Mutations in an antibody Fv against a thioredoxin domain-containing protein

The target was a thioredoxin domain-containing protein from Bacillales, possibly a single domain of it: MQDWTKEKQLEERILQEEKLALYFYTPLCGTCQLAGRMLEIAEQAVPRFPYAKANLNYVPQMAEKYQIESVPCLLLLKNGKAIDKVYAFQSVPALFEKLSSF

The starting Fv, numbered sequentially along each chain, was: VH: EVQLVQSGAEVKKPGSSVKVSCKASGYTFSDYFISWVRQAPGQGLEWMGEIILRLDRAYYAQKFQGRVTITADESTSTAYMELSSLRSEDTAVYYCARRESLISGLDYWGQGTLVTVSS VL: NFMLTQPHSVSESPGKTVTISCTRSSGDIGSMYVQWYQQRPGSAPTTVIYRNNQRPSGVPDRFSGSIDSSSNSASLTISGLKTEDEADYYCQSSKLSRMALVFGGGTKLTVL

Modelled complex:
Amino acid sequence: MQDWTKEKQLEERILQEEKLALYFYTPLCGTCQLAGRMLEIAEQAVPRFPYAKANLNYVPQMAEKYQIESVPCLLLLKNGKAIDKVYAFQSVPALFEKLSSF
Amino acid sequence: EVQLVQSGAEVKKPGSSVKVSCKASGYTFSDYFISWVRQAPGQGLEWMGEIILRLDRAYYAQKFQGRVTITADESTSTAYMELSSLRSEDTAVYYCARRESLISGLDYWGQGTLVTVSS
Amino acid sequence: NFMLTQPHSVSESPGKTVTISCTRSSGDIGSMYVQWYQQRPGSAPTTVIYRNNQRPSGVPDRFSGSIDSSSNSASLTISGLKTEDEADYYCQSSKLSRMALVFGGGTKLTVL
């Protein structure tokens, strides 16, 4: 999973992808480490589109753009439009089902 | 030791502006946010806005949009809040406070600056 | 946008326990961390609880915080009340999509 925290033109980079799984986190988020590990495992099972992550503290405009209300947050994006927004990562099998049907 | 030291009390006339300073010490200034919170006499705490120093970008409460400007000078580790078109309702104690991230609260507070707006 | 509602005042005797509520009007209280600040008369606020239930160094363990999803609220509990605990208490959460902090209206604690 690529780290896009330092992307100078993140919104343009997002639009380059027909399908994208974009994961937002912060360092002080107690559940973000586990959520990130679960997503990395799920990525190995569904490697059919790019996966990226970003530290929301560096890209706070994304919280307004996509109406992100909590971290961790996974966006499933088609051509820059959020098709799904996931806050509760429940389990790797649950993530696998969402990613497989994306 | 983390410290936030604010400029002294001010008395202002309606229609004027005030600029309050907040000098930070004891930590890496650019690693944190500085929020501004005011408290009118006998009232609660009201968030005005903040600057994310790492990004040099300010965000404002909708109520204050257009009247407040939040800036910083990294070379002096000092944040500033300027409130324009002052009214008597702007009489309050103005606090600066430090914030680590978008999910954090305020961990250190300045001593406060009383701004009195009277004709 | 949401509001945090606190009781205007609470009172209790020294040595007893008090709980101050903080109810969120819309959205889940658990979606963002809740902080609690203590403000004594004439002083700047200080943090007594952060990240829902954590105490900063120097805050006595008789201060505790909790989250209740069923009532959509946070609570500050002070046990073994002392006269020095008499202060105003504010809860605070965040509206992440606006990068904004949201304060409760404040609660005046009187220790009789």

No experiment stands behind these structures or binding outcomes; all are predictions.

The first step changed VH isoleucine 52 to glycine and VH serine 104 to asparagine. Ile52 had rested against target Pro60, while Ser104 only grazed target Leu28. Once both mutations were made, the Fv was predicted to grip the target far more loosely than the starting design, which remained the parent. The variant could not be placed reliably on the target. Losing the side chain against the proline may have mattered, but neither mutation was tested alone.

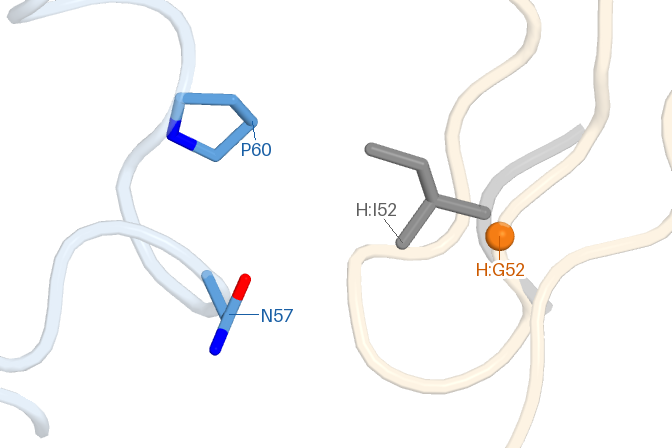
VH isoleucine 52 (gray) to glycine (orange), overlaid on the parent's pose, with target Asn57 and Pro60 in blue. Only one of the repeated predictions is pictured each time, with dashes for its possible hydrogen bonds; the text counts only contacts that most of the models share.

The next step changed VL alanine 100 to serine, at a CDR-L3 position with no lasting target contact. With this mutation in place, the parent was outperformed in predicted binding, and the variant replaced it. The serine made no lasting contact either, so the contacts did not explain the gain.

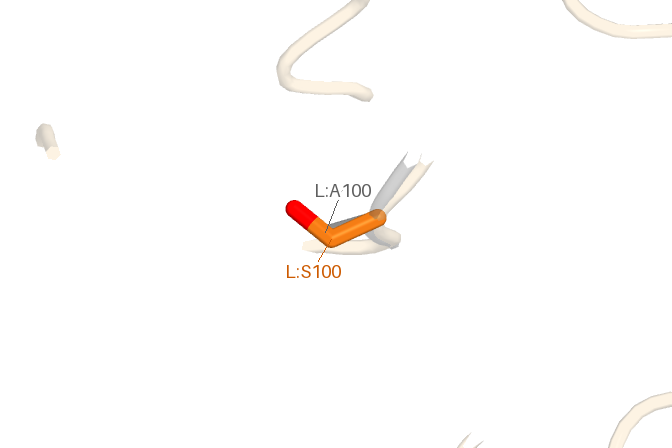
VL alanine 100 to serine, with no target residue near enough to draw.

Three mutations followed together: VH arginine 54 to leucine, VH serine 101 to aspartate and VL lysine 95 to asparagine. Arg54 had packed against and hydrogen-bonded to target Tyr58, Ser101 had brushed target Leu28 and Asn57, and Lys95 had formed a salt bridge with target Glu69. The predicted binding outlook was positive, and all three were carried forward. VH Asp101 hydrogen-bonded to target Thr26 and packed against Leu28 and Asn57, while VH Leu54 kept only the packing on Tyr58. VL Leu96 gained target Ala63, VH Ile103 lost target Thr26, and VL Asn95 and Ser97 both let go of target Glu69. The closer fit at VH 101 plausibly outweighed the losses, though it was not isolated.

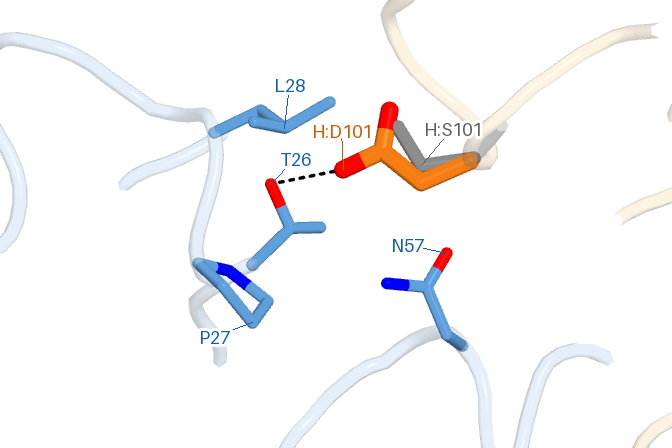
VH serine 101 to aspartate, with target Thr26, Pro27, Leu28 and Asn57.

It was VL serine 97 to lysine that was evaluated next. The serine lay against target Gln67 and shared a backbone hydrogen bond with target Ile68. The resulting Fv was predicted to bind about as tightly as the parent, which was retained. Lysine kept both contacts and added a salt bridge to target Glu69, perhaps too exposed to water to contribute much.

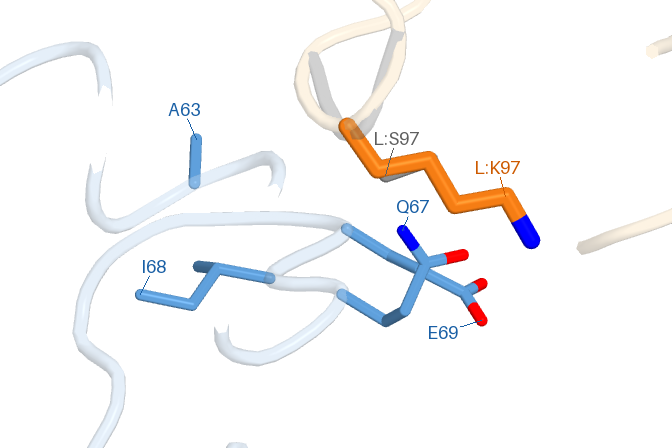
VL serine 97 to lysine, with target Ala63, Gln67, Ile68 and Glu69.

In CDR-H2, VH arginine 57 to glutamate replaced a side chain that hydrogen-bonded to target Gln61. Once it was made, the modelled grip was looser than the parent's, and the mutation was dropped. Glutamate found no steady partner, suggesting that arginine's reach or its positive charge was useful beside this target helix.

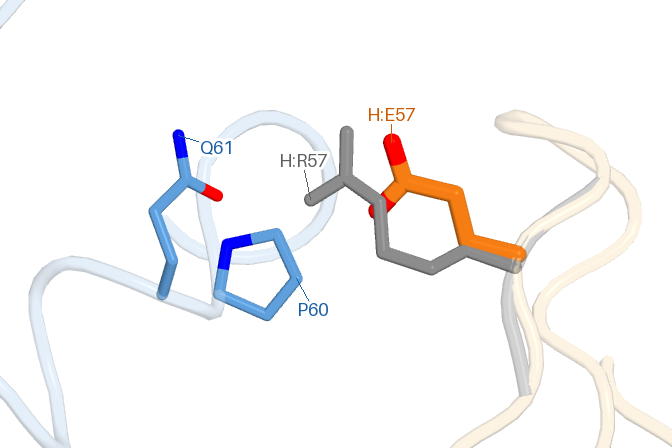
VH arginine 57 to glutamate, with target Pro60 and Gln61.

In CDR-H3, VH leucine 102 to asparagine altered a residue that packed against target Leu56, Asn57 and Pro60 and bonded to Asn57 through its backbone. With this mutation, the parent was by far the better predicted binder. Asparagine added hydrogen bonds to target Asn57 and the Leu56 backbone but gave up packing on Leu56 and Pro60, and VL Leu96 lost target Ala63. Polar bonds apparently could not replace the hydrophobic fit.

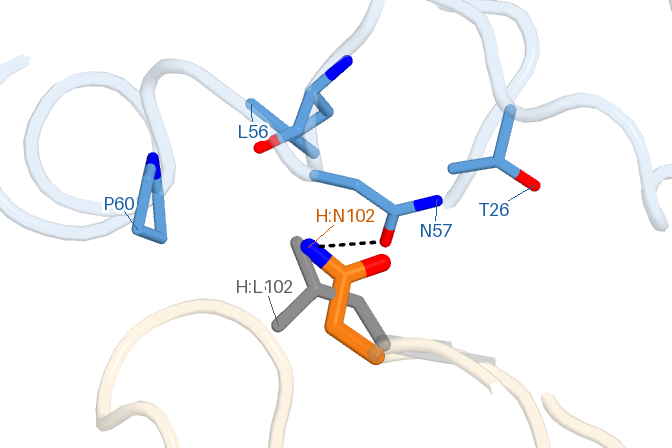
VH leucine 102 to asparagine, with target Thr26, Leu56, Asn57 and Pro60.

VH tyrosine 59 to arginine was paired with VH serine 104 to glycine. The tyrosine had leaned on target Pro60, and the serine had skimmed target Leu28. The computed binding outlook was neutral, so the parent stayed. Both new residues touched those same partners only lightly, while VH Asp101 gained contacts with target Thr26, Leu28 and Asn57. Gains and losses may have cancelled.

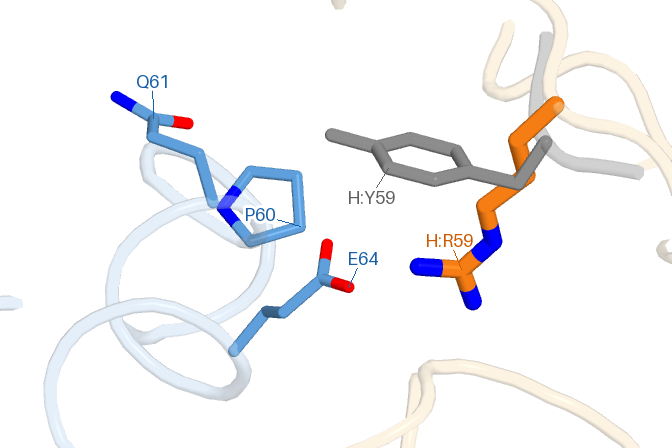
VH tyrosine 59 to arginine, with target Pro60, Gln61 and Glu64.

It was then VH leucine 102 to phenylalanine that came under test, where leucine had fitted against target Leu56, Asn57 and Pro60. The result was a much looser predicted binder than the parent. The ring kept Asn57 and Pro60 but lost Leu56. VH Ile52 and VL Leu96 also lost contacts, and VH Asp101 switched its hydrogen bond from target Thr26 to Asn57. A bulky aromatic group probably fitted poorly despite being hydrophobic.

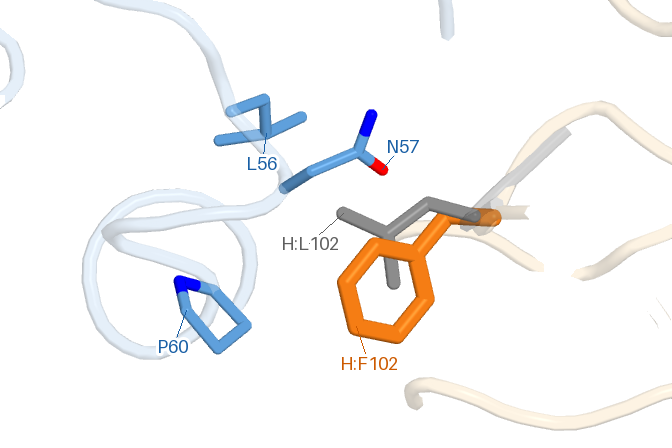
VH leucine 102 to phenylalanine, with target Leu56, Asn57 and Pro60.

The following step changed VL serine 97 to arginine, arginine 98 to methionine and methionine 99 to lysine. Ser97 had contacted target Gln67 and Ile68, Arg98 had no steady partner, and Met99 had rested on target Pro60. Once all three were made, the Fv was expected to grip about as tightly as the parent, and none was kept. VL Arg97 and Lys99 formed salt bridges with target Glu69 and Glu64, respectively. However, VH Ile52, VH Arg57 and VL Leu96 lost contacts with target Pro60, Gln61 and Ala63, possibly offsetting any benefit.

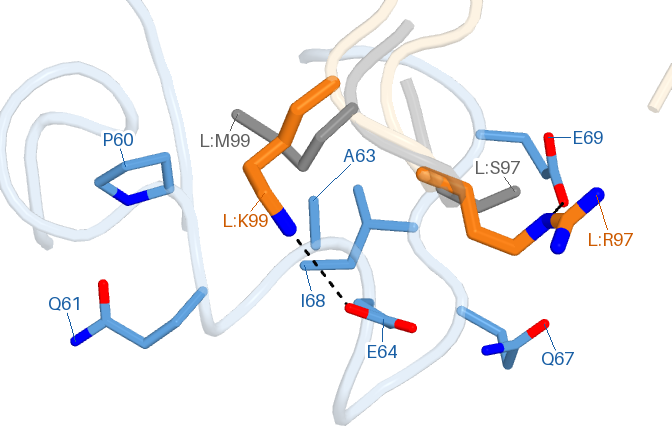
VL serine 97 to arginine and methionine 99 to lysine, with target residues including Pro60, Glu64, Gln67 and Glu69.

VH tyrosine 59 to threonine, VH aspartate 101 to tyrosine and VL arginine 51 to serine came next. Tyr59 had touched target Pro60, Asp101 had engaged target Thr26, Leu28 and Asn57, and Arg51 had hydrogen-bonded to the target Leu28 backbone. With these mutations, the parent remained much the better predicted binder. No dependable bound arrangement emerged. Disturbing two contacts with the same target loop may have been costly, but no single mutation could be blamed.

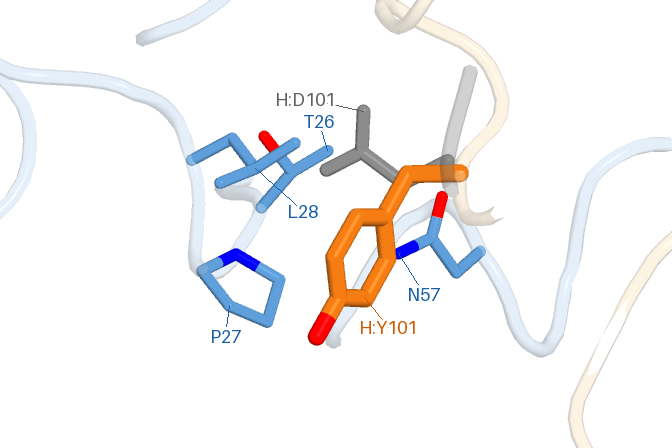
VH aspartate 101 to tyrosine, with target Thr26, Pro27, Leu28 and Asn57.

VH leucine 102 to isoleucine again changed the side chain lying against target Leu56, Asn57 and Pro60. The predicted binding outlook was neutral, and leucine stayed. Isoleucine preserved all three packing contacts and the backbone hydrogen bond, consistent with a site that suited an aliphatic residue of this size.

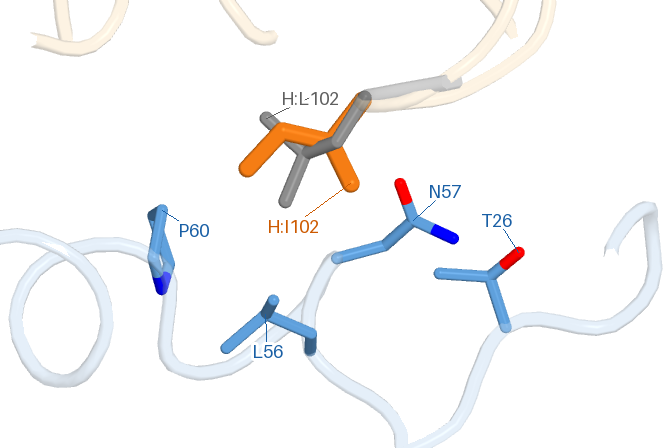
VH leucine 102 to isoleucine, with target Thr26, Leu56, Asn57 and Pro60.

It was VL arginine 98 to isoleucine that followed, at a position without steady target contact. The resulting Fv was modelled as a far looser binder than the parent. Isoleucine had no steady contact either, but VL Ser31 lost its hydrogen bond to target Ser70, VL Leu96 lost target Leu56, and VH Asp101 traded its bond to target Thr26 for one to Asn57. The beta-branched side chain may have reshaped CDR-L3, since unbranched methionine had been tolerated here alongside other mutations.

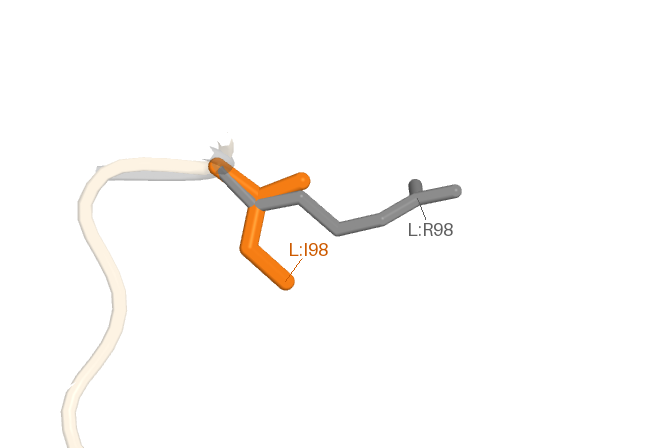
VL arginine 98 to isoleucine, with no target residue close enough to show.

VH leucine 102 to histidine was combined with VL arginine 51 to leucine. Leu102 had packed against target Leu56, Asn57 and Pro60, and Arg51 had bonded to the target Leu28 backbone. Once both were made, the predicted grip was far looser than the parent's. VH His102 gained a bond to the target Leu56 backbone but lost Pro60, and VL Leu51 made no lasting contact. Either loss could have contributed.

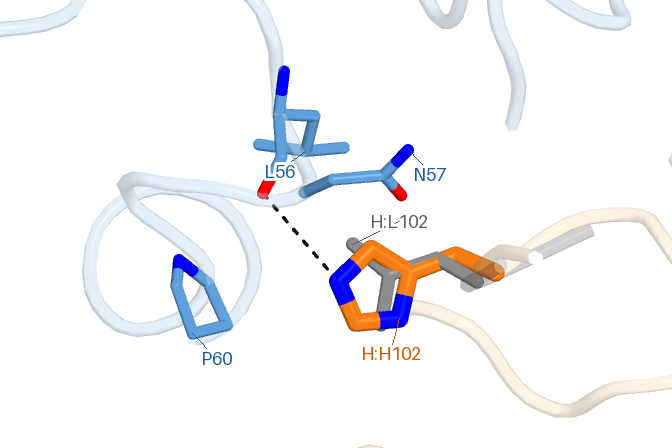
VH leucine 102 to histidine, with target Leu56, Asn57 and Pro60.

VH aspartate 101 to glutamine replaced the residue that hydrogen-bonded to target Thr26 and lay against Leu28 and Asn57. With this mutation, the parent was the better predicted binder by a wide margin. Glutamine kept those contacts and added hydrogen bonds to target Asn57 and the Leu28 backbone, so the contacts did not account for the drop. Removal of the negative charge was one possible cause.

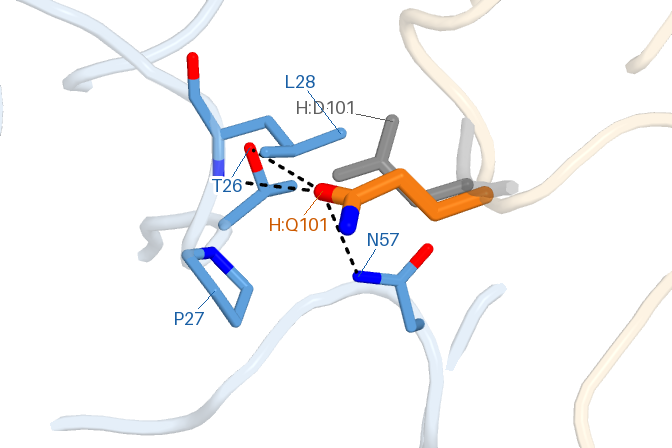
VH aspartate 101 to glutamine, with target Thr26, Pro27, Leu28 and Asn57.

VL leucine 96 to valine shortened a side chain nestled among target Leu56, Ala63, Ile68, Glu69 and Ser70. The computed binding outlook was negative, and the parent stood. Valine only brushed Leu56, Ala63, Ile68 and Glu69, probably because it was too short to fill this partly hydrophobic space.

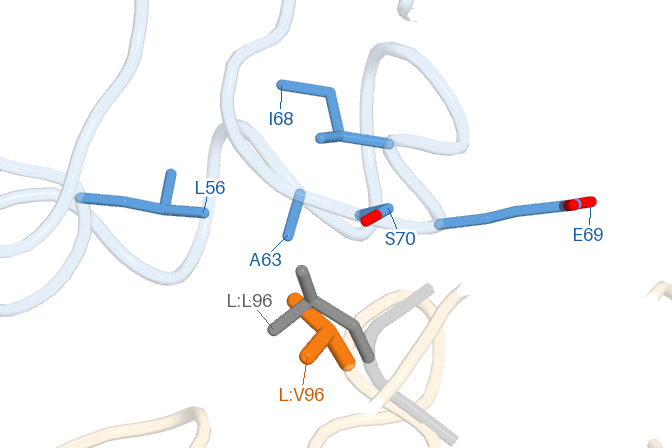
VL leucine 96 to valine, with target Leu56, Ala63, Ile68, Glu69 and Ser70.

It was VH leucine 54 to arginine, a reversion, that was evaluated next, together with VH aspartate 101 to glutamate. Leu54 had rested on target Tyr58, and Asp101 had contacted target Thr26, Leu28 and Asn57. The result was a tighter predicted binder and became the parent. VH Arg54 packed against Tyr58 without regaining its hydrogen bond. VH Glu101 kept aspartate's contacts and added bonds to target Asn57 and the Leu28 backbone, just as glutamine had. Longer reach with the charge retained may have helped, although the restored arginine could also have been responsible.

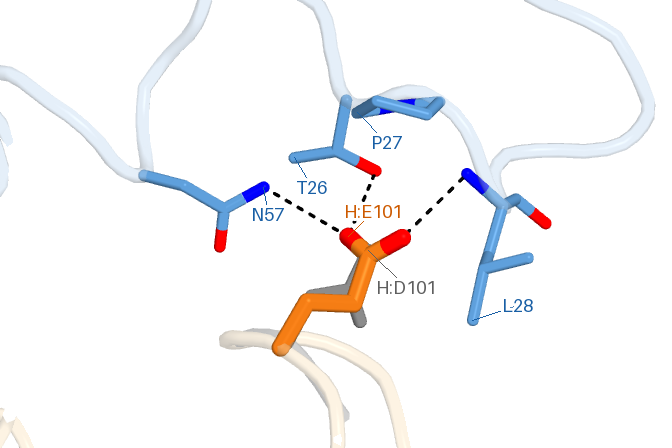
VH aspartate 101 to glutamate, with target Thr26, Pro27, Leu28 and Asn57.

VH serine 104 to leucine enlarged a residue that scarcely reached target Leu28. Once it was made, the Fv was predicted to grip about as tightly as the new parent, which was kept. The leucine packed against Leu28, but VH Leu102 lost target Pro60, suggesting that one hydrophobic contact had been traded for another.

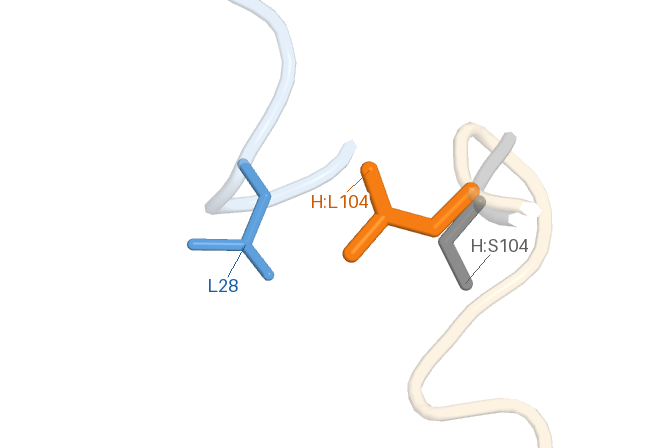
VH serine 104 to leucine, with target Leu28.

VH glutamate 100 to tyrosine came with VH isoleucine 103 to leucine. Both original residues had lain against target Leu28, and Ile103 also against target Cys29. With these mutations, the parent was matched in predicted binding and stayed in place. VH Leu103 additionally reached target Thr26 and Val71, but VH Tyr100 had no steady contact and VH Leu102 lost target Pro60. The exchange appeared roughly even.

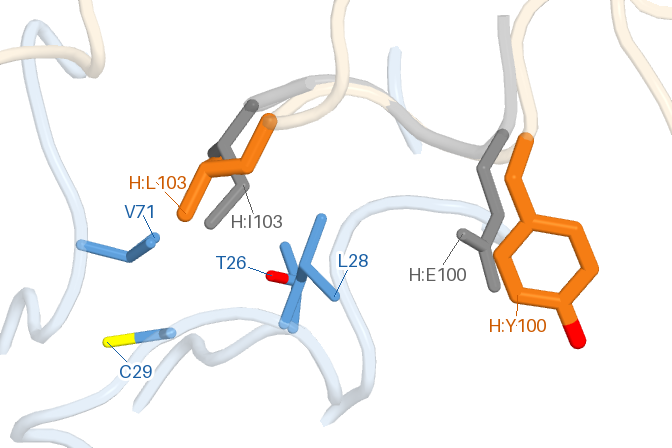
VH isoleucine 103 to leucine and glutamate 100 to tyrosine, with target Thr26, Leu28, Cys29 and Val71.

The best design overall differed from the start by VH serine 101 to glutamate, VL lysine 95 to asparagine and VL alanine 100 to serine. It was predicted to bind far better than the start, with a confidently modelled interface. Its sequence was: VH: EVQLVQSGAEVKKPGSSVKVSCKASGYTFSDYFISWVRQAPGQGLEWMGEIILRLDRAYYAQKFQGRVTITADESTSTAYMELSSLRSEDTAVYYCARREELISGLDYWGQGTLVTVSS VL: NFMLTQPHSVSESPGKTVTISCTRSSGDIGSMYVQWYQQRPGSAPTTVIYRNNQRPSGVPDRFSGSIDSSSNSASLTISGLKTEDEADYYCQSSNLSRMSLVFGGGTKLTVL

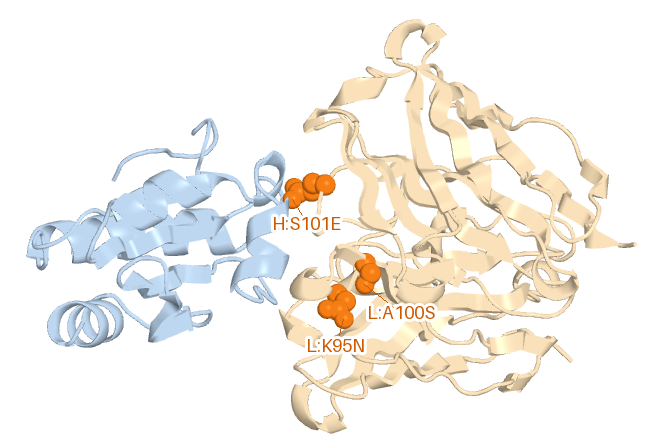
The whole final complex, with the target pale blue, the Fv pale orange and side chains that differ from the start as orange spheres.

The predictions favored aliphatic side chains of well-matched size around target Leu56: leucine or isoleucine at VH 102, also reaching target Pro60, and leucine at VL 96. At VH 101 they favored an acidic residue facing target Thr26, Leu28 and Asn57, with glutamate faring best in company with VH Arg54. They also favored VH Arg57 against target Gln61 and, away from direct contact, VL Ser100. VH Ile52 and VL Arg51 seemed worth keeping, though they were changed only in combinations.

The predictions went against polar or aromatic residues at VH 102, glutamine at VH 101, glutamate at VH 57, valine at VL 96 and isoleucine at VL 98. Extra salt bridges to target Glu64 or Glu69 brought no predicted gain, and neither did added packing that came with lost contacts elsewhere.